Design review of a minibinder against a Mesorhizobium DUF6894 domain-containing protein

The starting design was a helical minibinder of 93 residues, modelled against a DUF6894 domain-containing protein from Mesorhizobium.

Target sequence: MSNYRFEVIRNGQWLGDAWVDLGSLSEMRREALKALHDIAVDEMASSDLDETVTVSVHDEVGRPVYSATLSVSQTLPAIHHVGR

Starting design: SELSEEELIEILRAHLERALRIEDPEEAARVLREARRIVRGRASSRRARRARRRVRRESPELLEAVERAARSMPPGDAHLRLTFLFFLQFLRQ

In silico complex, binder last:
């Protein structure tokens, strides 16, 4: 068991962090990717802009041990498609 | 349409109470994420901050219960624990 600090950043804005105990680096990476997926669904589905969400993980002494980023580049022709 | 401060407080309280009654932590986490989306999308930052402050002041037992629920989650649900703790941080801002 090791204690990790998970941190979430969206478009450069810090959204929050939390400490969790996990039993392996493989488990830590899996949980980071699950968190990224959940946050991306919530944040990106309601936005028309390019979005970047990052989950960063640090160990107990503050060293970075993992980071994952999901980026969406959107082309929205419907925004530019105003009646004919 | 923009929600009033009182409507925001009711939404926050109702979602907190509902999430605490739900046995499935994945569904409970979805309820908390929904509450945050509504508050962020239906209110100015100033009004949202006032509503969160009143919920903290008037219903601290709900925040404590969410924190207890987050602490009791097994390691395989760390991503759901993060959702609960992130919501608490949102309320405390």
């Amino acid at each position: 068991m090791s204690n990790y600090r998970f941190e979430v950043i969206r478009n450069g804005q810090w959204l929050g962090d939390a400490w969790v105990d996990l039993g392996s680096l493989s488990e830590m990476r899996r949980e980071a990717l699950k968190a990224l997926h959940d946050i991306a669904v919530d944040e990106m589905a309601s936005s028309d802009l390019d979005e970047t969400v990052t989950v960063s993980v640090h160990d107990e002494v503050g060293r970075p041990v993992y980071s994952a980023t999901l980026s969406v580049s959107q082309t929205l022709p419907a925004i530019h498609h105003v009646g004919r | 349409s923009e929600l009033s401060e009182e409507e925001l407080i009711e939404i926050l309280r109702a979602h907190l109470e509902r999430a605490l009654r739900i046995e499935d932590p994945e569904e409970a986490a979805r309820v908390l994420r929904e509450a945050r989306r509504i508050v962020r999308g239906r209110a100015s930052s100033r009004r949202a901050r006032r509503a969160r402050r009143r919920v903290r002041r008037e219903s601290p037992e709900l925040l404590e219960a969410v924190e207890r629920a987050a602490r009791s989650m097994p390691p395989g649900d760390a991503h759901l624990r993060l959702t609960f703790l992130f919501f608490l941080q949102f309320l405390r801002q």

The binder's fifth helix lay across the target's strands and an adjoining helix. Its Leu82, Leu85, Phe86 and Gln89 rested on the strands, around target Phe6, Leu15, Gly16 and Ala18, while its Ala78 and His79 hydrogen-bonded to target Glu31. From the binder's second helix, Arg33 formed a salt bridge with target Asp42, and Arg36 and Arg40 with target Glu43.

All structures and outcomes here were computed, and none was measured in a laboratory. Each round made substitutions in the template, meaning the best design up to that point, and was compared with it.

Round 1. Following Arg36→Ser, Arg40→Lys and Gln89→His, predicted binding was essentially unaltered. Both salt bridges to target Glu43 disappeared, although Lys40 still grazed that residue and the unfavorable approach to target Arg10 was gone. His89 rested on target Leu15 instead of Gly16. The bridges were apparently dispensable here, or their loss was offset. The template was kept.

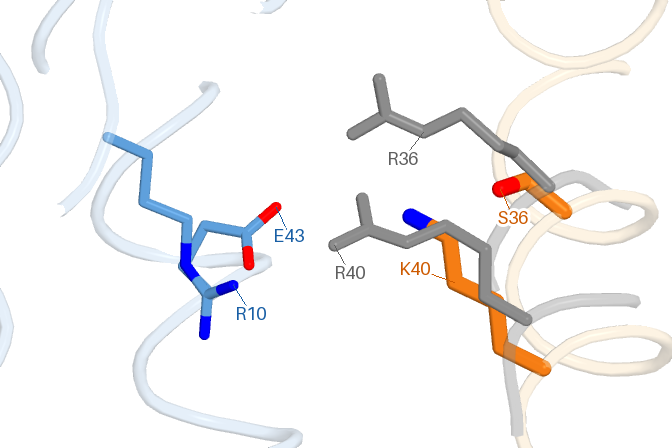
Arg40→Lys and Arg36→Ser near target Arg10 and Glu43, with old side chains in gray, new ones in orange and target residues in blue. Only one of the repeated predictions is pictured each time, with dashes for its possible hydrogen bonds; the text counts only contacts that most of the models share.

Round 2. Asp77→Ala, Leu82→Phe and Phe86→Ile made the binder bind no differently in the prediction. Phe82 kept leucine's contacts with target Phe6 and Ala18 and extended to Val8, Ala35 and Ile39. Ile86 traded target Leu15 and Gly16 for Val8 and Ile39, and position 77 remained peripheral. The groove accepted different hydrophobic shapes, but wider contact brought no net gain, and nothing was carried forward.

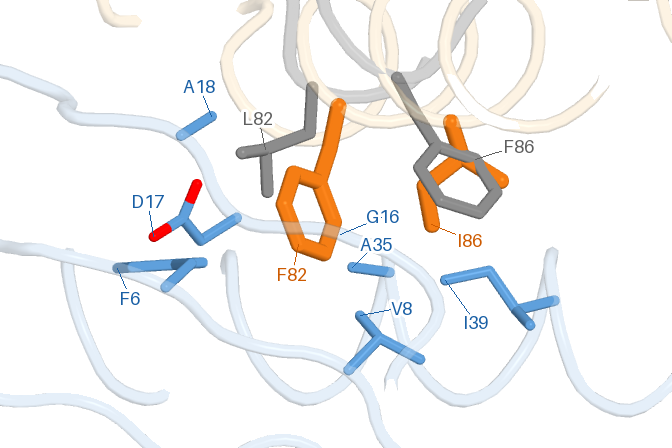
Leu82→Phe and Phe86→Ile among target Phe6, Val8, Ala18, Ala35 and Ile39.

Round 3. Arg33→Asn, Pro75→Lys and Leu82→Val left a weaker predicted binder, which could not be placed reliably on the target. Arg33 had paired with target Asp42, Pro75 had rested on Met1, and Leu82 had covered Phe6 and Ala18. Losing the charge or shortening the leucine could each have mattered, but the effects were not separable. The template stood.

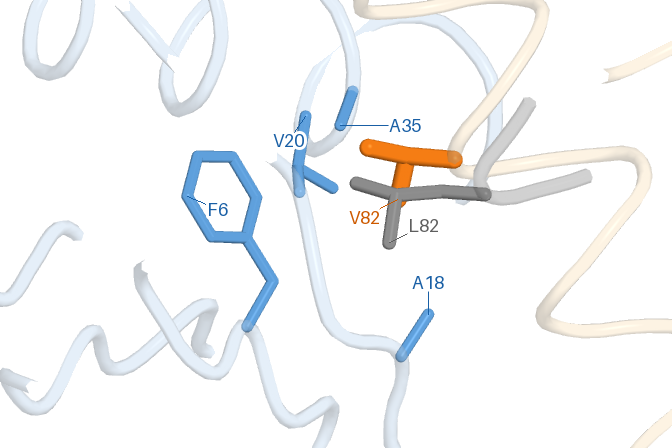
Leu82→Val beside target Phe6, Ala18, Val20 and Ala35.

Round 4. Computed binding strength for the Arg33→Met, Ala78→Trp and Leu85→Gly variant seemed lower than for the template. No dependable binding arrangement emerged. Ala78 had fitted against target Val20 and Glu31, where tryptophan may have been too bulky. Glycine removed the side chain covering target Ala18 and tends to destabilize helices, while methionine could not form the salt bridge to target Asp42. The variant was dropped.

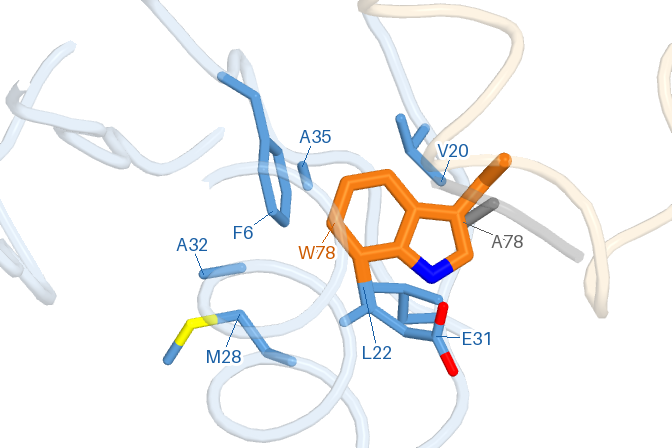
Ala78→Trp near target Phe6, Val20, Leu22 and Glu31.

Round 5. When Arg33→Lys, Gly76→Ser and Ala78→Lys were introduced, predicted binding was weakened, and the binder's position became uncertain. Lys33 preserved the charge facing target Asp42, and Gly76 had only brushed target Glu27 and Glu31. Crowding at the snug Ala78 site was therefore a plausible cause, consistent with round 4, though never tested alone. The template was retained.

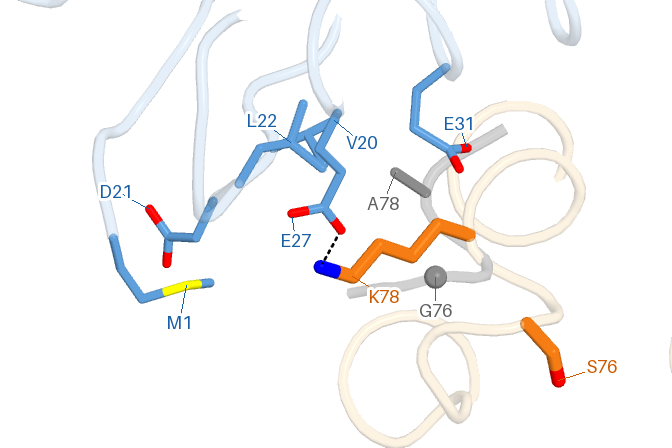
Ala78→Lys and Gly76→Ser near target Val20, Leu22, Glu27 and Glu31.

Round 6. Following His79→Glu alone, predicted binding was reduced, with no trustworthy placement of the binder. Histidine had hydrogen-bonded to target Glu31 and nestled against Lys34 and Ala35. Glutamate could not donate a side-chain hydrogen bond and would bring negative charge close to target Glu31 and Asp38, which probably explained the loss. His79 stayed.

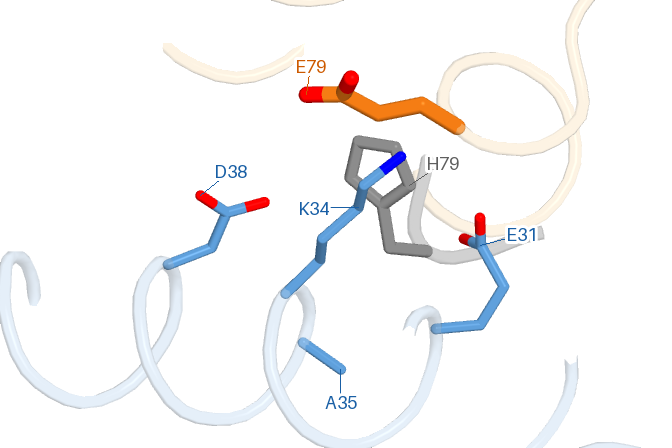
His79→Glu, laid onto the template's pose, with target Glu31, Lys34, Ala35 and Asp38.

Round 7. Arg36→Tyr, His79→Phe and Thr83→Ile made the binder bind worse in the model, and its docking was unresolved. Thr83 had made no lasting contact, and Arg36's bridge to target Glu43 had seemed expendable in round 1. Suspicion thus fell on Phe79, which kept a ring but offered target Glu31 no side-chain hydrogen bond. None of these substitutions was adopted.

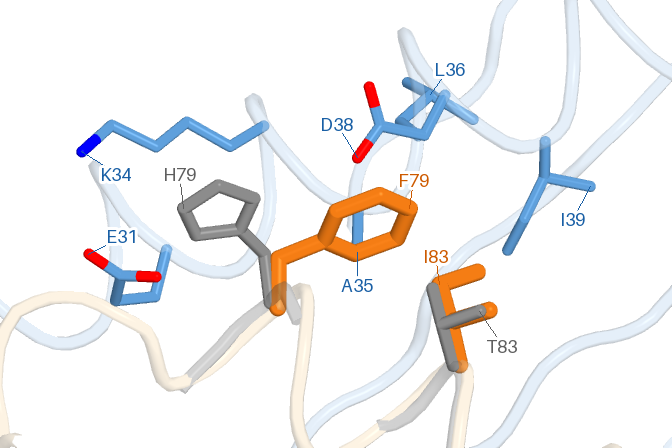
His79→Phe and Thr83→Ile, laid onto the template's pose, near target Glu31, Lys34, Ala35 and Ile39.

Round 8. Gly76→Phe, Leu80→Ile and Phe86→Met left a much stronger predicted binder. Met86 kept the contacts with target Leu15 and Gly16 and added Val8 and Ile39, while binder Leu82 gained target Val8 and Asp17. Phe76 only skimmed the target, Ile80 made no persistent contact, and binder Glu26 came near the like-charged target Asp38. Flexible methionine may have fitted the groove better, but no substitution was isolated. This variant became the template.

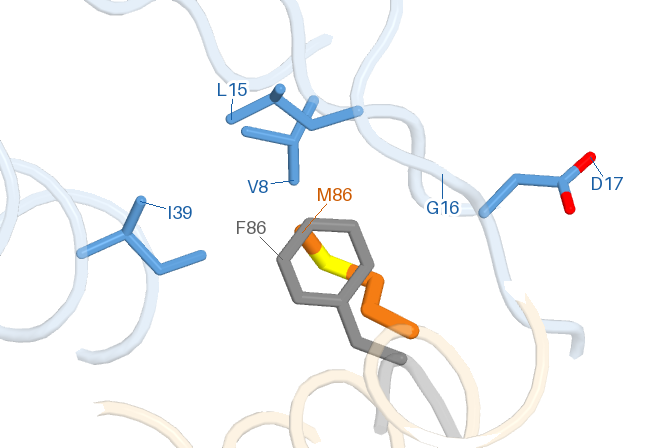
Phe86→Met against target Val8, Leu15, Gly16, Asp17 and Ile39.

Round 9. Predicted binding strength for the Asp77→Lys variant seemed far higher than for the template. Old and new side chains alike only grazed target Glu31. Binder Met86 gained target Asp17 and lost Ile39, and binder Leu82 gave up its recently added contacts. These shifts did not explain so large a gain; reversing a negative charge beside an acidic patch of the target was a likelier reason. Lys77 was carried forward.

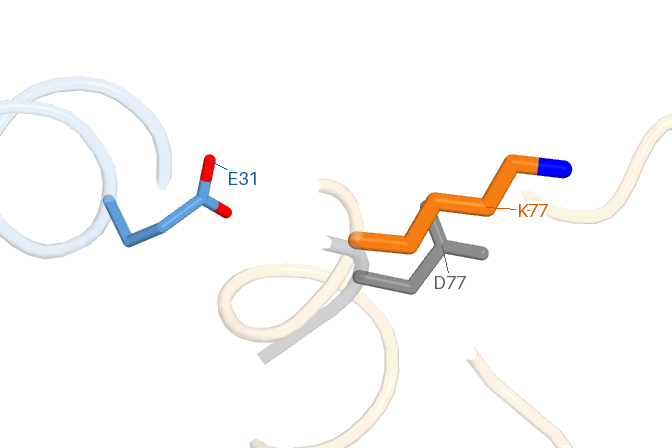
Asp77→Lys beside target Glu31.

Round 10. When Pro75→Tyr, His79→Glu and Leu82→Ile were introduced, predicted binding was greatly weakened, and no credible complex was obtained. Glu79 had already been harmful alone and may have accounted for much of this. Any further cost of changing the contacts with target Met1, Phe6 and Ala18 could not be distinguished. The template was unchanged.

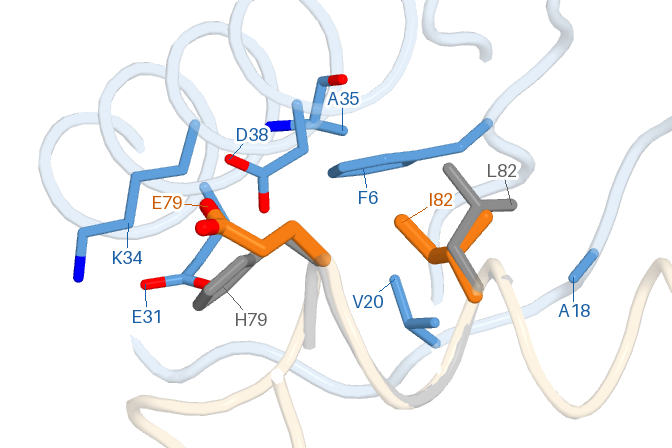
His79→Glu and Leu82→Ile, laid onto the template's pose, near target Phe6, Ala18, Glu31 and Lys34.

Round 11. Following Leu82→Glu, Met86→Gln and Gln93→Asp, computed binding was sharply reduced, leaving the binder without a well-defined position. Leu82 and Met86 had covered target Phe6, Ala18, Val8 and Leu15, and polar replacements would probably shed water there without finding compensating partners. Gln93 had merely brushed target Trp14. The variant was set aside.

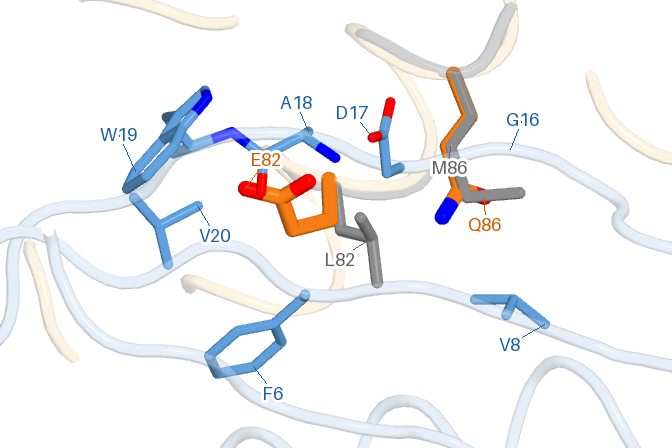
Met86→Gln and Leu82→Glu, laid onto the template's pose, over target Phe6, Val8, Asp17 and Ala18.

Round 12. Arg36→Ala, Phe76→Ala and His79→Asp made the binder bind far worse in the prediction, with no reliable orientation. Arg36 had by then been hydrogen-bonding to the backbone of target Leu15, which an alanine side chain could not do, and Phe76 had been marginal. Asp79 again set an acid against target Glu31 and was the leading suspect. The template remained.

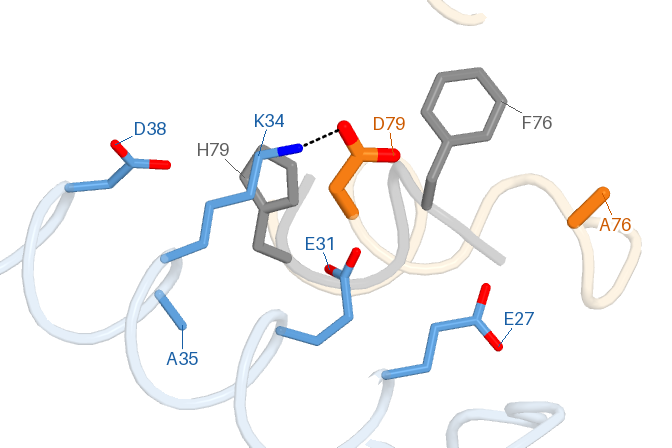
His79→Asp and Phe76→Ala near target Glu27, Glu31, Lys34 and Asp38.

Round 13. Arg81→Tyr, Leu85→Glu and Met86→Glu left a much weaker predicted binder that could not be positioned with confidence. Arg81 had made only glancing contact with target Val20. The glutamates replaced nonpolar side chains over target Ala18, Val8 and Leu15, close to Asp17, so both charge burial and repulsion may have contributed. Nothing was kept.

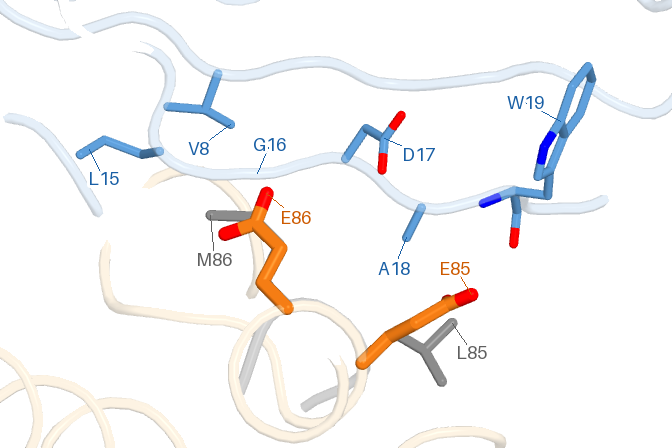
Met86→Glu and Leu85→Glu, laid onto the template's pose, over target Val8, Leu15, Asp17 and Ala18.

Round 14. Modelled binding strength for the Met86→Ile variant seemed lower than for the template. Isoleucine still reached target Val8, Leu15 and Gly16 but no longer Asp17. Binder Leu82 picked up target Val8 and Asp17, while binder Gln89 lost its contact with target Trp14. The shorter, branched side chain apparently seated the helix less well in this particular background, and Met86 stayed.

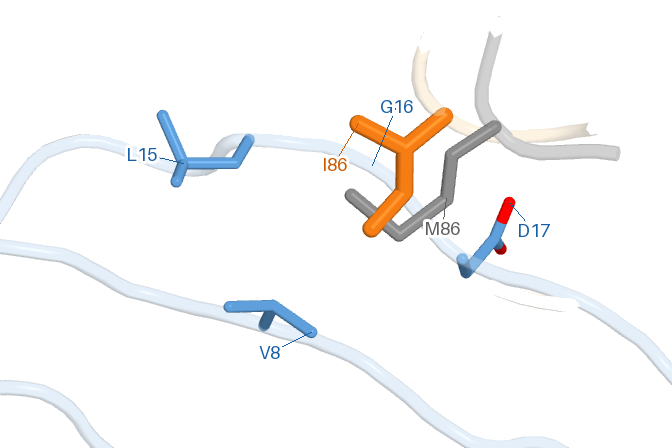
Met86→Ile against target Val8, Leu15, Gly16 and Asp17.

Round 15. When His79→Leu, Arg81→Pro and Gln89→Met were introduced, predicted binding was severely weakened, and the docking became indeterminate. Leucine and methionine could not reproduce the side-chain hydrogen bonds from His79 to target Glu31 and from Gln89 to target Asp17. Proline may also have distorted the fifth helix. Any of these could have been responsible, and the template was kept.

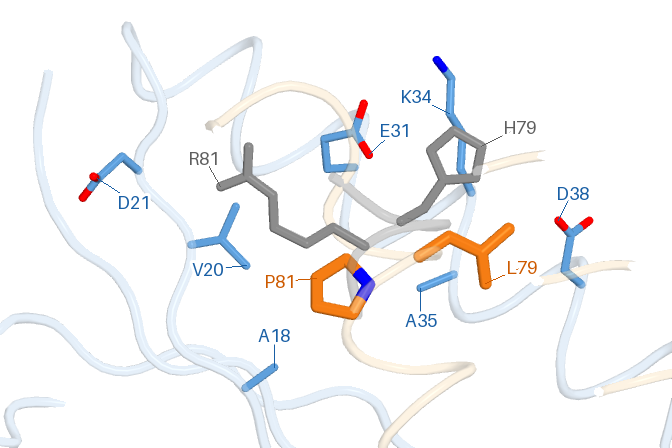
His79→Leu and Arg81→Pro near target Val20, Glu31, Lys34 and Ala35.

Round 16. Following Arg36→His, Phe76→Gly and Met86→Ile, predicted binding was enhanced. His36 lay against target Leu15 in place of arginine's hydrogen bond, and binder Arg40 joined it there. Ile86 contacted target Val8, Gly16 and Asp17, leaving Leu15, while the restored Gly76 stayed peripheral. Since Ile86 alone had been unfavorable, the gain presumably required one or both companions, perhaps because the second helix now covered target Leu15. This variant became the template.

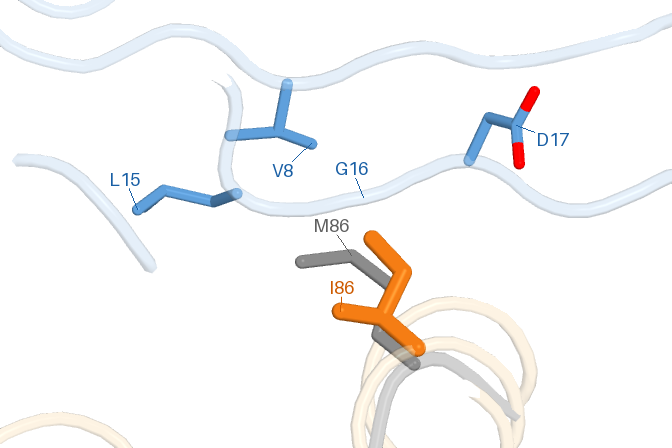
Met86→Ile beside target Val8, Leu15, Gly16 and Asp17.

Round 17. His79→Trp made the binder bind far worse in the model. Tryptophan kept the backbone hydrogen bond to target Glu31 and the packing against Glu31, Lys34 and Ala35. It even reached target Asp38, which also gained a salt bridge from binder Arg33. The side-chain hydrogen bond to Glu31 was lost, however, suggesting that histidine's size and bonding geometry mattered more than added contact. His79 was retained.

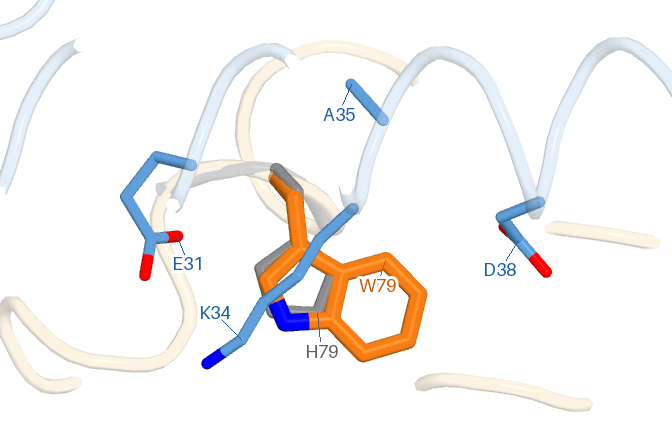
His79→Trp against target Glu31, Lys34, Ala35 and Asp38.

Round 18. Glu26→Met left an about equally good predicted binder. The substitution removed a negative charge near target Asp38, and methionine made only faint contact there. The repulsion had probably cost little at this edge of the interface, and the template kept Glu26.

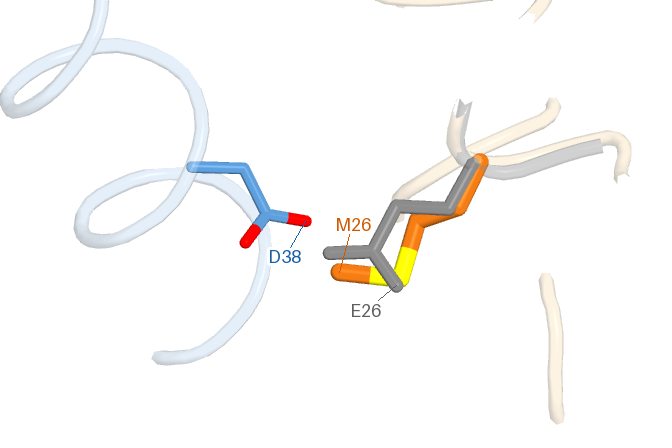
Glu26→Met near target Asp38.

Round 19. Predicted binding strength for the Lys77→Arg variant seemed level with the template. Arginine, like lysine, only brushed target Glu31. This fitted the inference that charge mattered more than shape at this position, and Lys77 stayed.

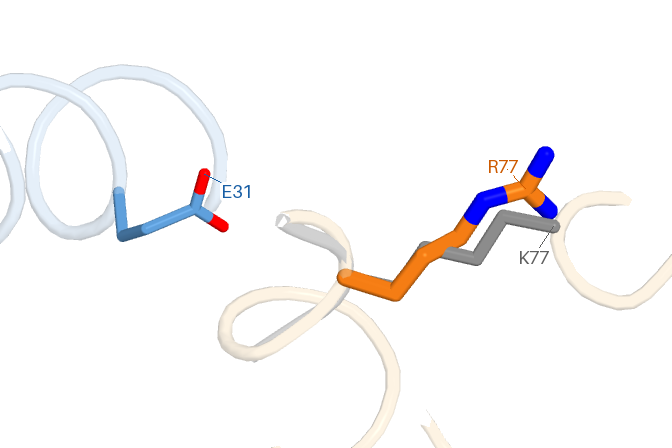
Lys77→Arg beside target Glu31.

The best design overall came from round 16. It differed from the start by Arg36→His, Asp77→Lys, Leu80→Ile and Phe86→Ile, had a confidently modelled interface, and was predicted to bind far better.

Final design: SELSEEELIEILRAHLERALRIEDPEEAARVLREAHRIVRGRASSRRARRARRRVRRESPELLEAVERAARSMPPGKAHIRLTFLIFLQFLRQ

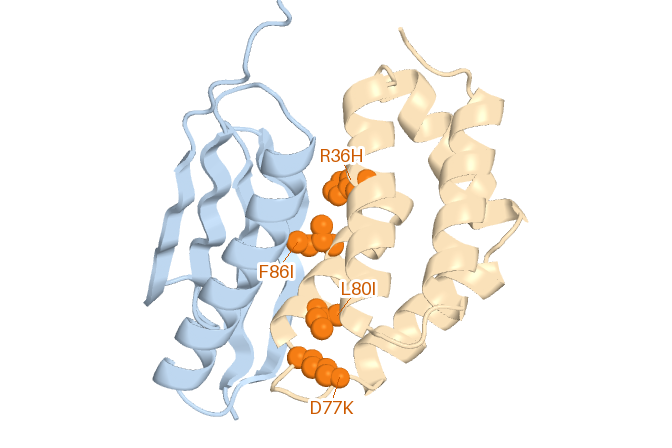
The whole final complex, with the target in pale blue, the binder in pale orange and side chains that differ from the start as orange spheres.

The predictions favored histidine at binder position 79, hydrogen-bonded to target Glu31; every replacement fared worse, including glutamate and tryptophan on their own. They also favored a positive charge, lysine or arginine, at nearby position 77. A small residue seemed best at 78, although that evidence came only from combined substitutions.

Over the target's strands, the predictions favored hydrophobic side chains: leucine at 82 against target Phe6 and Ala18, leucine at 85 against Ala18, and methionine or isoleucine at 86 against Val8, the better choice depending on the other substitutions. In the best model, binder Gln89 hydrogen-bonded to target Asp17, binder His36 and Arg40 covered target Leu15, and binder Arg33, Arg37 and Arg40 paired with target Asp42 and Glu43, though none of these was tested singly.

The predictions argued against acidic residues facing target Glu31, polar or charged residues in the hydrophobic groove, and extra bulk at binder positions 78 and 79. Variants with glycine or proline inside the fifth helix also fared poorly, and additional contact alone was no guide to better predicted binding.